# Exploring a nanobody's interface with CopC

The target was the copper resistance protein CopC from Sphingomonadaceae.

Target sequence: MGKVTTIKLQFSEKLIAATVRADLVMTGMPGMTDHPPMKIAIGSALGKDGKSMTLIPKRALAPGTYRVTWSAAGADTHRKGSDFAFTVK

Starting nanobody, numbered sequentially along its chain: EVQLVESGGGLVQPGGSLRLSCAASGYTGSFYFMGWYRQAPGKGREFVAAILSGSVTAYADSVKGRFTISRDNSKNTVYLQMNSLRAEDTAVYYCAANPSSNTIRGYWGQGTQVTVSS

Predicted starting complex, target first:
């Protein structure tokens, strides 16, 4: 069974590091899905080219469902952001 | 056999305090999730509070600022400090613990009654 220790995001444009925000929440786990989303402590690192980001949970992610939400400003100063969900098995 | 045993329930006046405890026995690993749910008569079970092994906590809006969850990982024990209790807090309180594993299920206690009555 594999462990999830990082989450990598790739962008089509360079982002301004000081403006980057990212959150990781656990939205459910096997047998227990009726709790509020629980924020998971993460670190983040922008790649040297400014076009990638690595989210580093403080511990390997337990099996469950998760949502990432991120935002940042690009070179055009417009803020961009998105979210996505994934499952750890 | 894994068992979760709740204690600390009872009868208390509005504005009072109680501290619930839940100790897990028969489990050699650690629980990622430990938490509390409650069920009032005629209602469904609702979430109260949870704490993850990394100290992340969550609370239902109805108890924020009044209840505090904590855990002692060396004892596989979770606690719920309940302050400023109200009549609407009356319920059976259930302990839950989940290793968050594909091969090991989550566990529930049998419940402890909390009654807040003037």
């Amino acid at each position: 069974m594999g462990k999830v220790t990082t989450i990598k995001l790739q962008f089509s444009e360079k982002l301004i590091a000081a403006t980057v925000r990212a959150d990781l929440v656990m939205t459910g786990m096997p047998g227990m899905t009726d709790h509020p989303p629980m924020k998971i402590a993460i670190g983040s690192a922008l790649g040297k080219d400014g076009k990638s980001m690595t989210l580093i949970p403080k511990r390997a992610l337990a099996p469950g469902t998760y949502r990432v939400t991120w935002s940042a400003a690009g070179a055009d100063t417009h803020r961009k952001g998105s979210d996505f969900a994934f499952t750890v098995k | 056999e894994v068992q979760l045993v709740e204690s600390g329930g009872g009868l208390v006046q509005p504005g009072g305090s109680l501290r619930l405890s839940c100790a897990a026995s028969g489990y050699t690993g650690s629980f990622y999730f430990m938490g509390w749910y409650r069920q009032a008569p005629g209602k469904g079970r609702e979430f109260v509070a949870a704490i993850l092994s990394g100290s992340v906590t969550a609370y239902a809006d109805s108890v924020k600022g009044r209840f505090t969850i904590s855990r002692d990982n060396s004892k596989n024990t979770v606690y719920l400090q309940m302050n400023s209790l109200r009549a609407e807090d009356t319920a059976v309180y259930y302990c839950a613990a989940n290793p968050s594993s594909n091969t090991i299920r989550g566990y529930w206690g049998q419940g402890t009654q909390v009654t807040v009555s003037s």

Every structure and outcome here was a computer prediction, with nothing measured at the bench.

## The three CDR loops

The first mutant, A58V in the nanobody's CDR2, ranked lower than the starting design. Valine added a little branched, hydrophobic bulk, but neither version could be placed reliably on CopC, so no contact explained the drop. The starting sequence remained the working design.

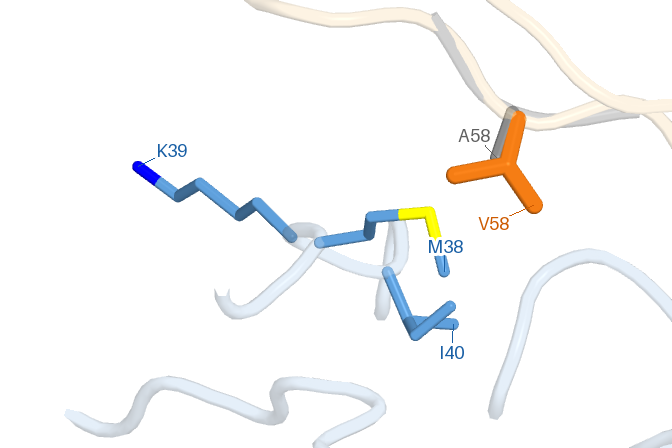
A58V beside target Met38, Lys39 and Ile40, with the old binder laid onto the new pose (old side chain gray, new one orange, target residues blue). The close-ups each come from a single predicted structure, whose polar contacts are dashed; the text goes by what most predictions agree on, which may be fewer bonds.

N98V, T103L and G106A together were predicted to bind worse. All three made CDR3 more hydrophobic, yet the nanobody still had no well-defined position on the target. The set was dropped.

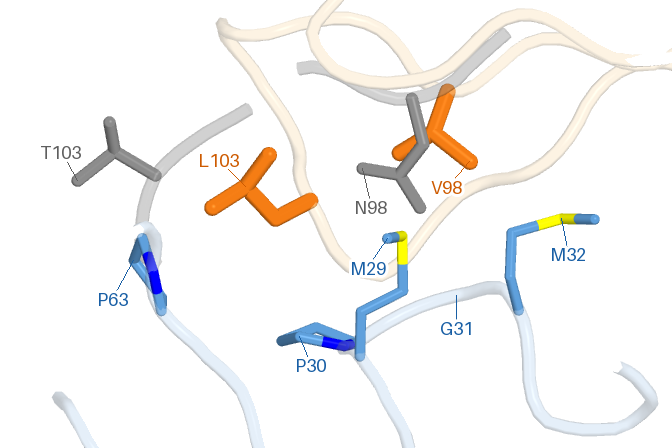
N98V and T103L with target Met29, Pro30, Met32 and Pro63.

Combining I51F in CDR2 with S100W and N102E in CDR3 weakened the modelled interaction. Two large aromatic rings and a negative charge left the binding mode uncertain, and none was kept.

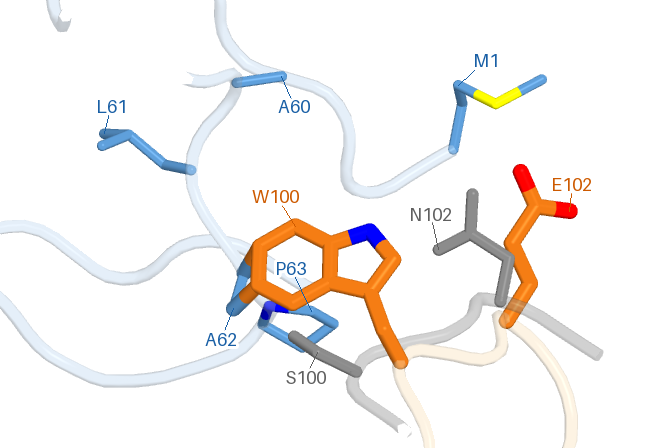
S100W and N102E near target Met1 and Ala60 to Pro63, with the old binder laid onto the new pose.

The next mutant touched each CDR, with Y32D, T57K and N102S, and also ranked lower. It traded a CDR1 ring for a short acid and added a positive charge to CDR2. Without a dependable complex, the cost could not be assigned to any one mutation.

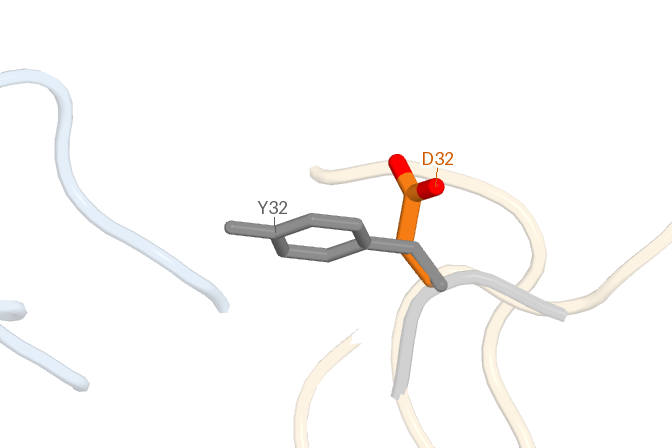
Y32D, with the old binder laid onto the new pose and no target residue close enough to draw.

With A97L, N102T and Y107K, predicted binding was weaker. These mutations enlarged one residue at the base of CDR3, charged another and altered the middle of the loop, but gave no trustworthy contacts to interpret.

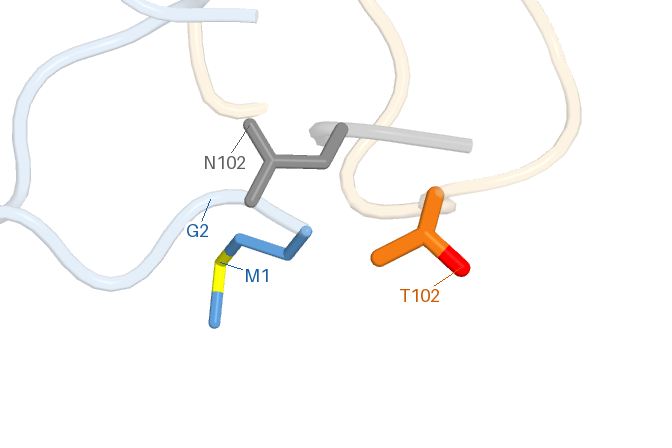
N102T near target Met1 and Gly2, with the old binder laid onto the new pose.

L52E and Y59N in CDR2, joined by N102I in CDR3, were predicted to destabilize the complex. CDR2 became more polar and CDR3 greasier, while the docking stayed unresolved. The working design was still the original.

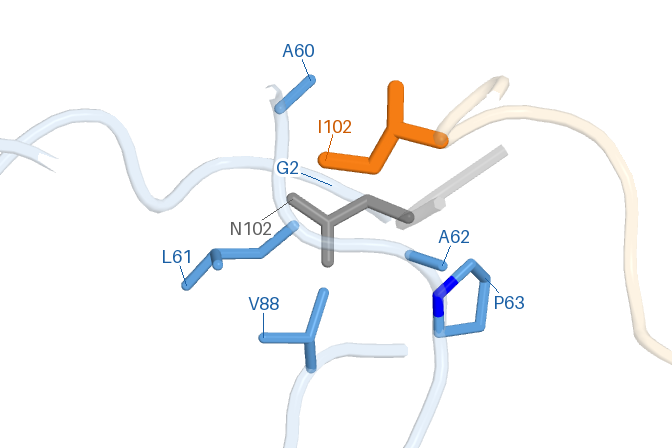
N102I near target Gly2, Ala60 to Pro63 and Val88, with the old binder laid onto the new pose.

On its own, N102S left the ranking about the same and was not adopted. Swapping one small polar side chain for another did not settle the nanobody's position. It did suggest that the earlier loss with Y32D, T57K and N102S owed more to the first two.

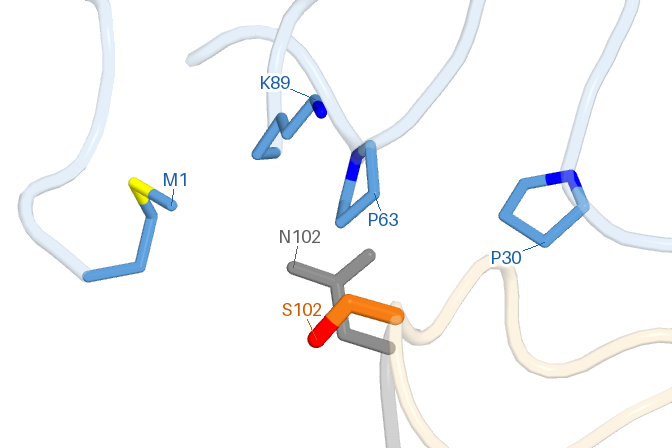
N102S with target Met1, Pro30, Pro63 and Lys89.

Y32R, a single mutation in CDR1, was predicted to bind worse and was set aside. A flexible, positively charged side chain replaced the aromatic ring. The placement remained doubtful, but the result showed that position 32 favored tyrosine over arginine in this background.

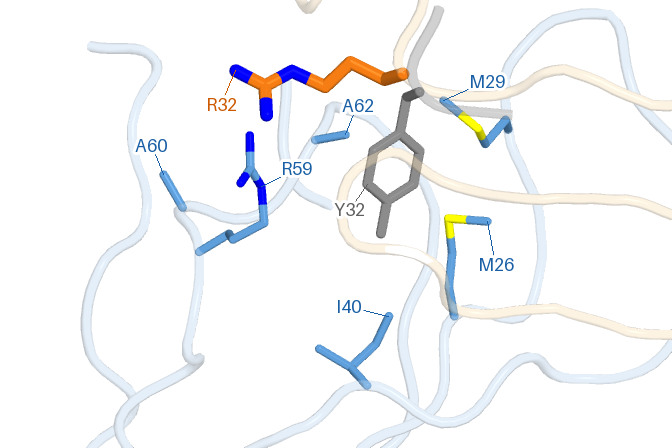
Y32R among target Met26, Met29, Ile40, Arg59, Ala60 and Ala62.

## Around the target's Arg59 and Met29

S30D in CDR1, together with N98V and G106A in CDR3, made the modelled interaction far stronger. For the first time, the nanobody took up a well-defined position. Its Asp30 formed a salt bridge with the target's Arg59, a charge pairing that serine could not offer. Val98 rested against target Met29, whose flexible, nonpolar side chain suits a hydrophobic partner, and Ala106 grazed target Met29 and Pro30.

N98V and G106A had already appeared in a lower-ranked mutant, accompanied by T103L instead of S30D. That pointed toward the salt bridge as an important ingredient, although S30D was never tested alone. All three mutations entered the working design.

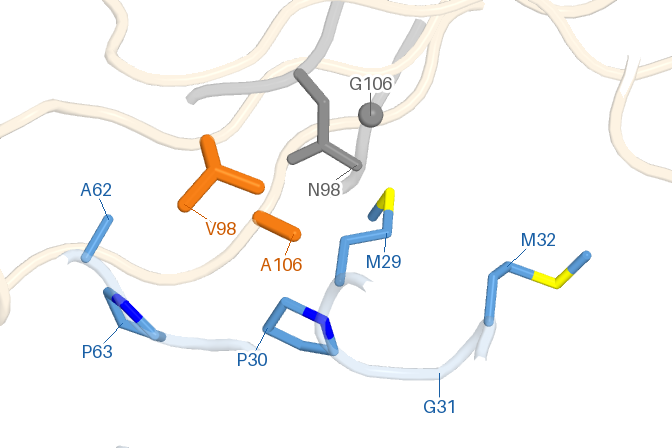
N98V and G106A with target Met29 to Met32, Ala62 and Pro63.

S100G in CDR3 was predicted to stabilize the complex further and was carried forward. Ser100 had been hydrogen bonded to the target's Arg59, whereas glycine only brushed Arg59, Ala62 and Pro63. Elsewhere, the nanobody's Asp30 gained a backbone hydrogen bond with Arg59, its Tyr32 settled against target Arg59 and Leu61, and its Asn102 lost contact with target Lys3.

Removing the side chain may have given CDR3 the room or flexibility to let CDR1 sit closer. Giving up a hydrogen bond can pay when the neighboring residues fit better as a result.

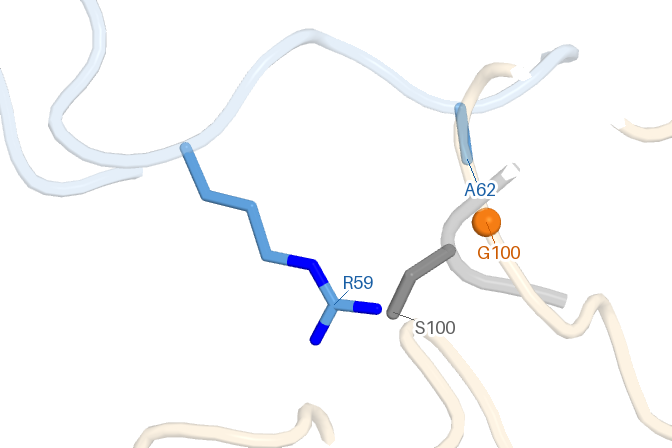
S100G beside target Arg59 and Ala62.

## CDR3 and the target's Pro63

T103S made essentially no difference to predicted binding. Threonine and serine both just skimmed the target's Pro63, so the missing methyl group had probably contributed little. The nanobody's Ser101 picked up a contact with target Lys3, but with no clear benefit, the working design kept Thr103.

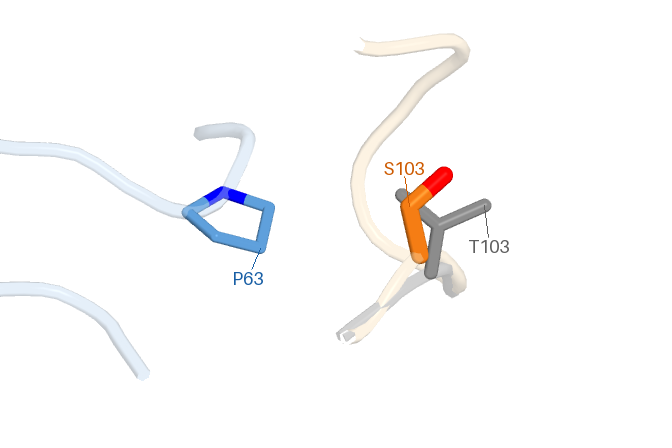
T103S beside target Pro63.

The CDR3 mutant carrying S101G, T103L and I104R ranked higher. Ile104 had leaned on the target's Met1. Arg104 instead lay against Gly2 and Pro63 and hydrogen bonded to the backbone of target Leu61 and Lys89. Arginine suits such a spot because its long stem can cover a proline while its tip donates hydrogen bonds to exposed carbonyls.

Ser101 had contacted target Ala60 and Thr103 had skimmed Pro63, but neither replacement touched CopC consistently. The nanobody's Val98 now reached Pro63 as well, while backbone hydrogen bonds linking its Asp30 and Pro99 to target Arg59 disappeared. Arg104 was the likeliest source of the gain, though the other two mutations may have reshaped the loop. All three joined the working design.

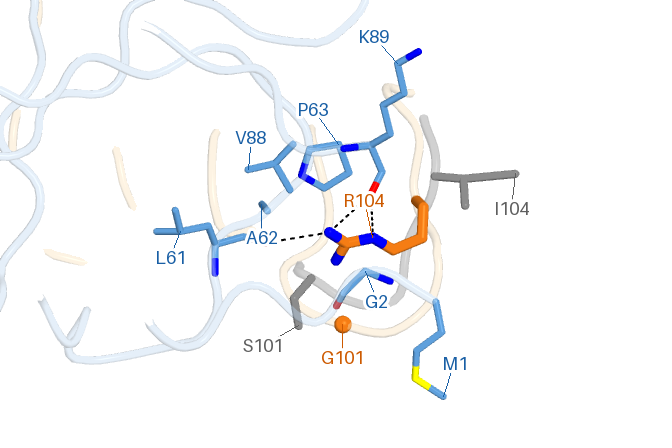
I104R and S101G with target Met1, Gly2, Leu61 to Pro63, Val88 and Lys89.

## The aromatic residues and position 104

Predicted binding was far weaker with Y32D, L103T and R104L, and the nanobody lost its defined placement. Its Tyr32 had nestled among the target's Met26, Ile40, Arg59, Leu61 and Ala62. Aspartate would cover little of that largely nonpolar surface and bring a charge into it, while leucine could not reproduce the hydrogen bonds of Arg104. Either loss could have mattered more than the change at position 103, which had no steady partner. The mutant was discarded.

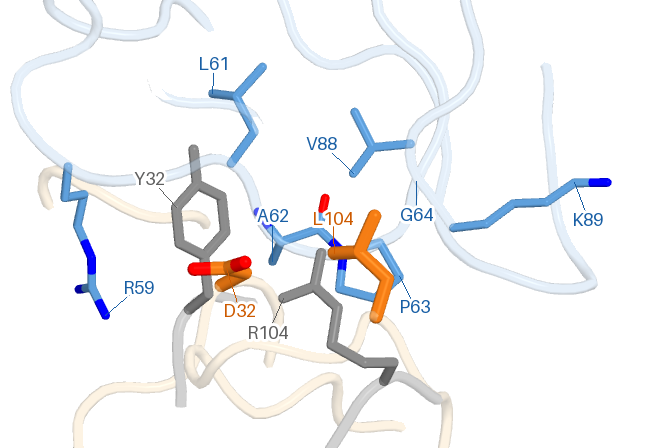
R104L and Y32D near target Arg59, Leu61 to Gly64, Val88 and Lys89, with the mutant laid onto the earlier design's pose.

F33M, T57L and A106V, one in each CDR, were predicted to bind much worse. No reliable binding mode survived. The nanobody's Phe33 had pressed against target Met26, Met29 and His35, and methionine lacked its flat, rigid face. Ala106 had by now been fitting against target Met29 and Pro30, where valine may have been too bulky, while Thr57 had only glanced off Met38. These effects could not be separated, and the working design stood.

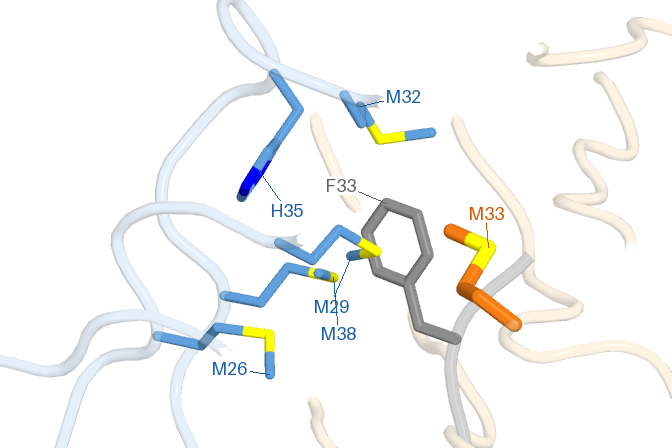
F33M among target Met26, Met29, Met32, His35 and Met38.

Y32W, Y59W and R104Y sent the ranking sharply lower and left the complex ill-defined. Tryptophan kept position 32 aromatic but may have been too large for the site Tyr32 had filled. Tyrosine at 104 offered a single hydroxyl in place of arginine's multiple hydrogen bond donors. The nanobody's Tyr59 had made only faint contact with target Pro36, which said little about its replacement. None of the three was retained.

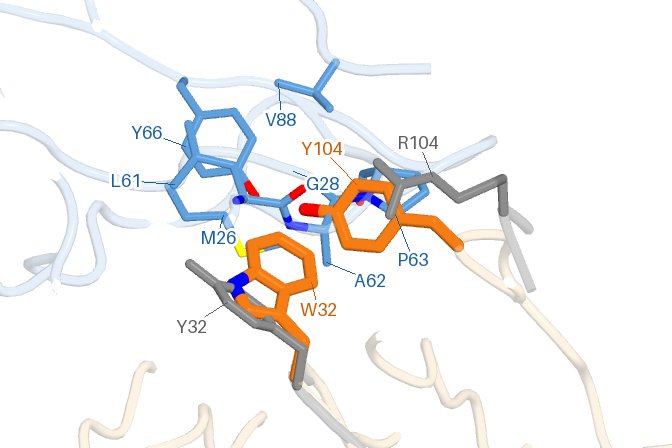
Y32W and R104Y near target Met26, Leu61 to Pro63, Tyr66 and Val88, with the mutant laid onto the earlier design's pose.

With N102S, R104I and R105Q in CDR3, the modelled interaction became much weaker, and the mutant was rejected. Ile104 only lightly touched target Met1 and Pro63 and made none of arginine's hydrogen bonds. Gln105 lost the slight contact Arg105 had with Pro63, and position 102 had no steady partner either way.

The wider interface shifted too. The nanobody's Tyr32, Ala58 and Ala106 lost contact with target Leu61, Pro36 and Met29, respectively, although its Ala96 gained one with Met29. Every mutant that removed Arg104 had fallen steeply, which suggested an anchoring role, but each also carried other mutations.

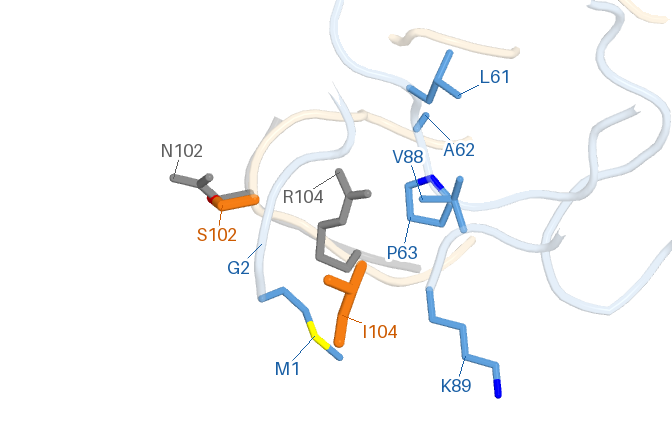
R104I and N102S with target Met1, Gly2, Leu61 to Pro63, Val88 and Lys89.

## The whole interface

The best design carried S30D, N98V, S100G, S101G, T103L, I104R and G106A. It was predicted to bind far better than the starting nanobody, with a confidently modelled interface.

Final sequence: EVQLVESGGGLVQPGGSLRLSCAASGYTGDFYFMGWYRQAPGKGREFVAAILSGSVTAYADSVKGRFTISRDNSKNTVYLQMNSLRAEDTAVYYCAAVPGGNLRRAYWGQGTQVTVSS

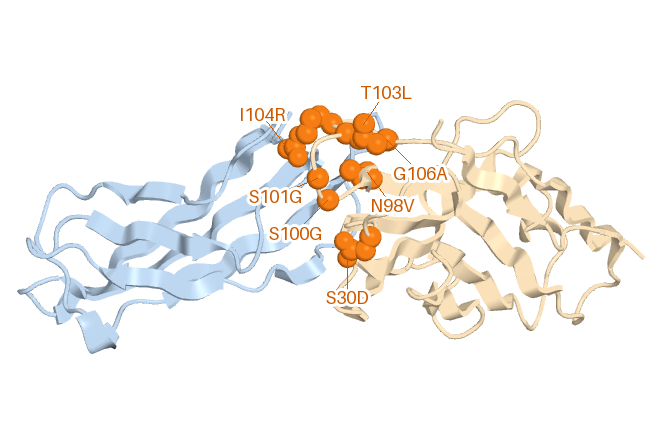
The final complex, with the target pale blue, the binder pale orange and side chains that differ from the start shown as orange spheres.

The predictions favored nonpolar cover for CopC's methionine-rich surface. The nanobody's Phe33 met target Met26, Met29 and His35, while the compact Val98 and Ala106 lay against Met29. In CDR2, Ala50, Leu52, Val56 and Ala58 gathered around target Met38. The framework took part too, with Tyr37, Arg45, Phe47 and Trp108 covering the stretch from target Met29 to Pro36 and Tyr37 hydrogen bonding to His35.

Around that surface, the favored polar partners were an acid at binder position 30 and a hydrogen-bonding serine at 53, both for target Arg59, and an arginine at 104 to reach the backbone of target Leu61 and Lys89. Position 32 did best as tyrosine, and position 100 preferred glycine to serine. The predictions argued against a charge or a larger ring at 32 and against replacing Arg104. More tentatively, since these mutations came only as a group, they also discouraged losing the ring at 33 or adding bulk at 57 and 106.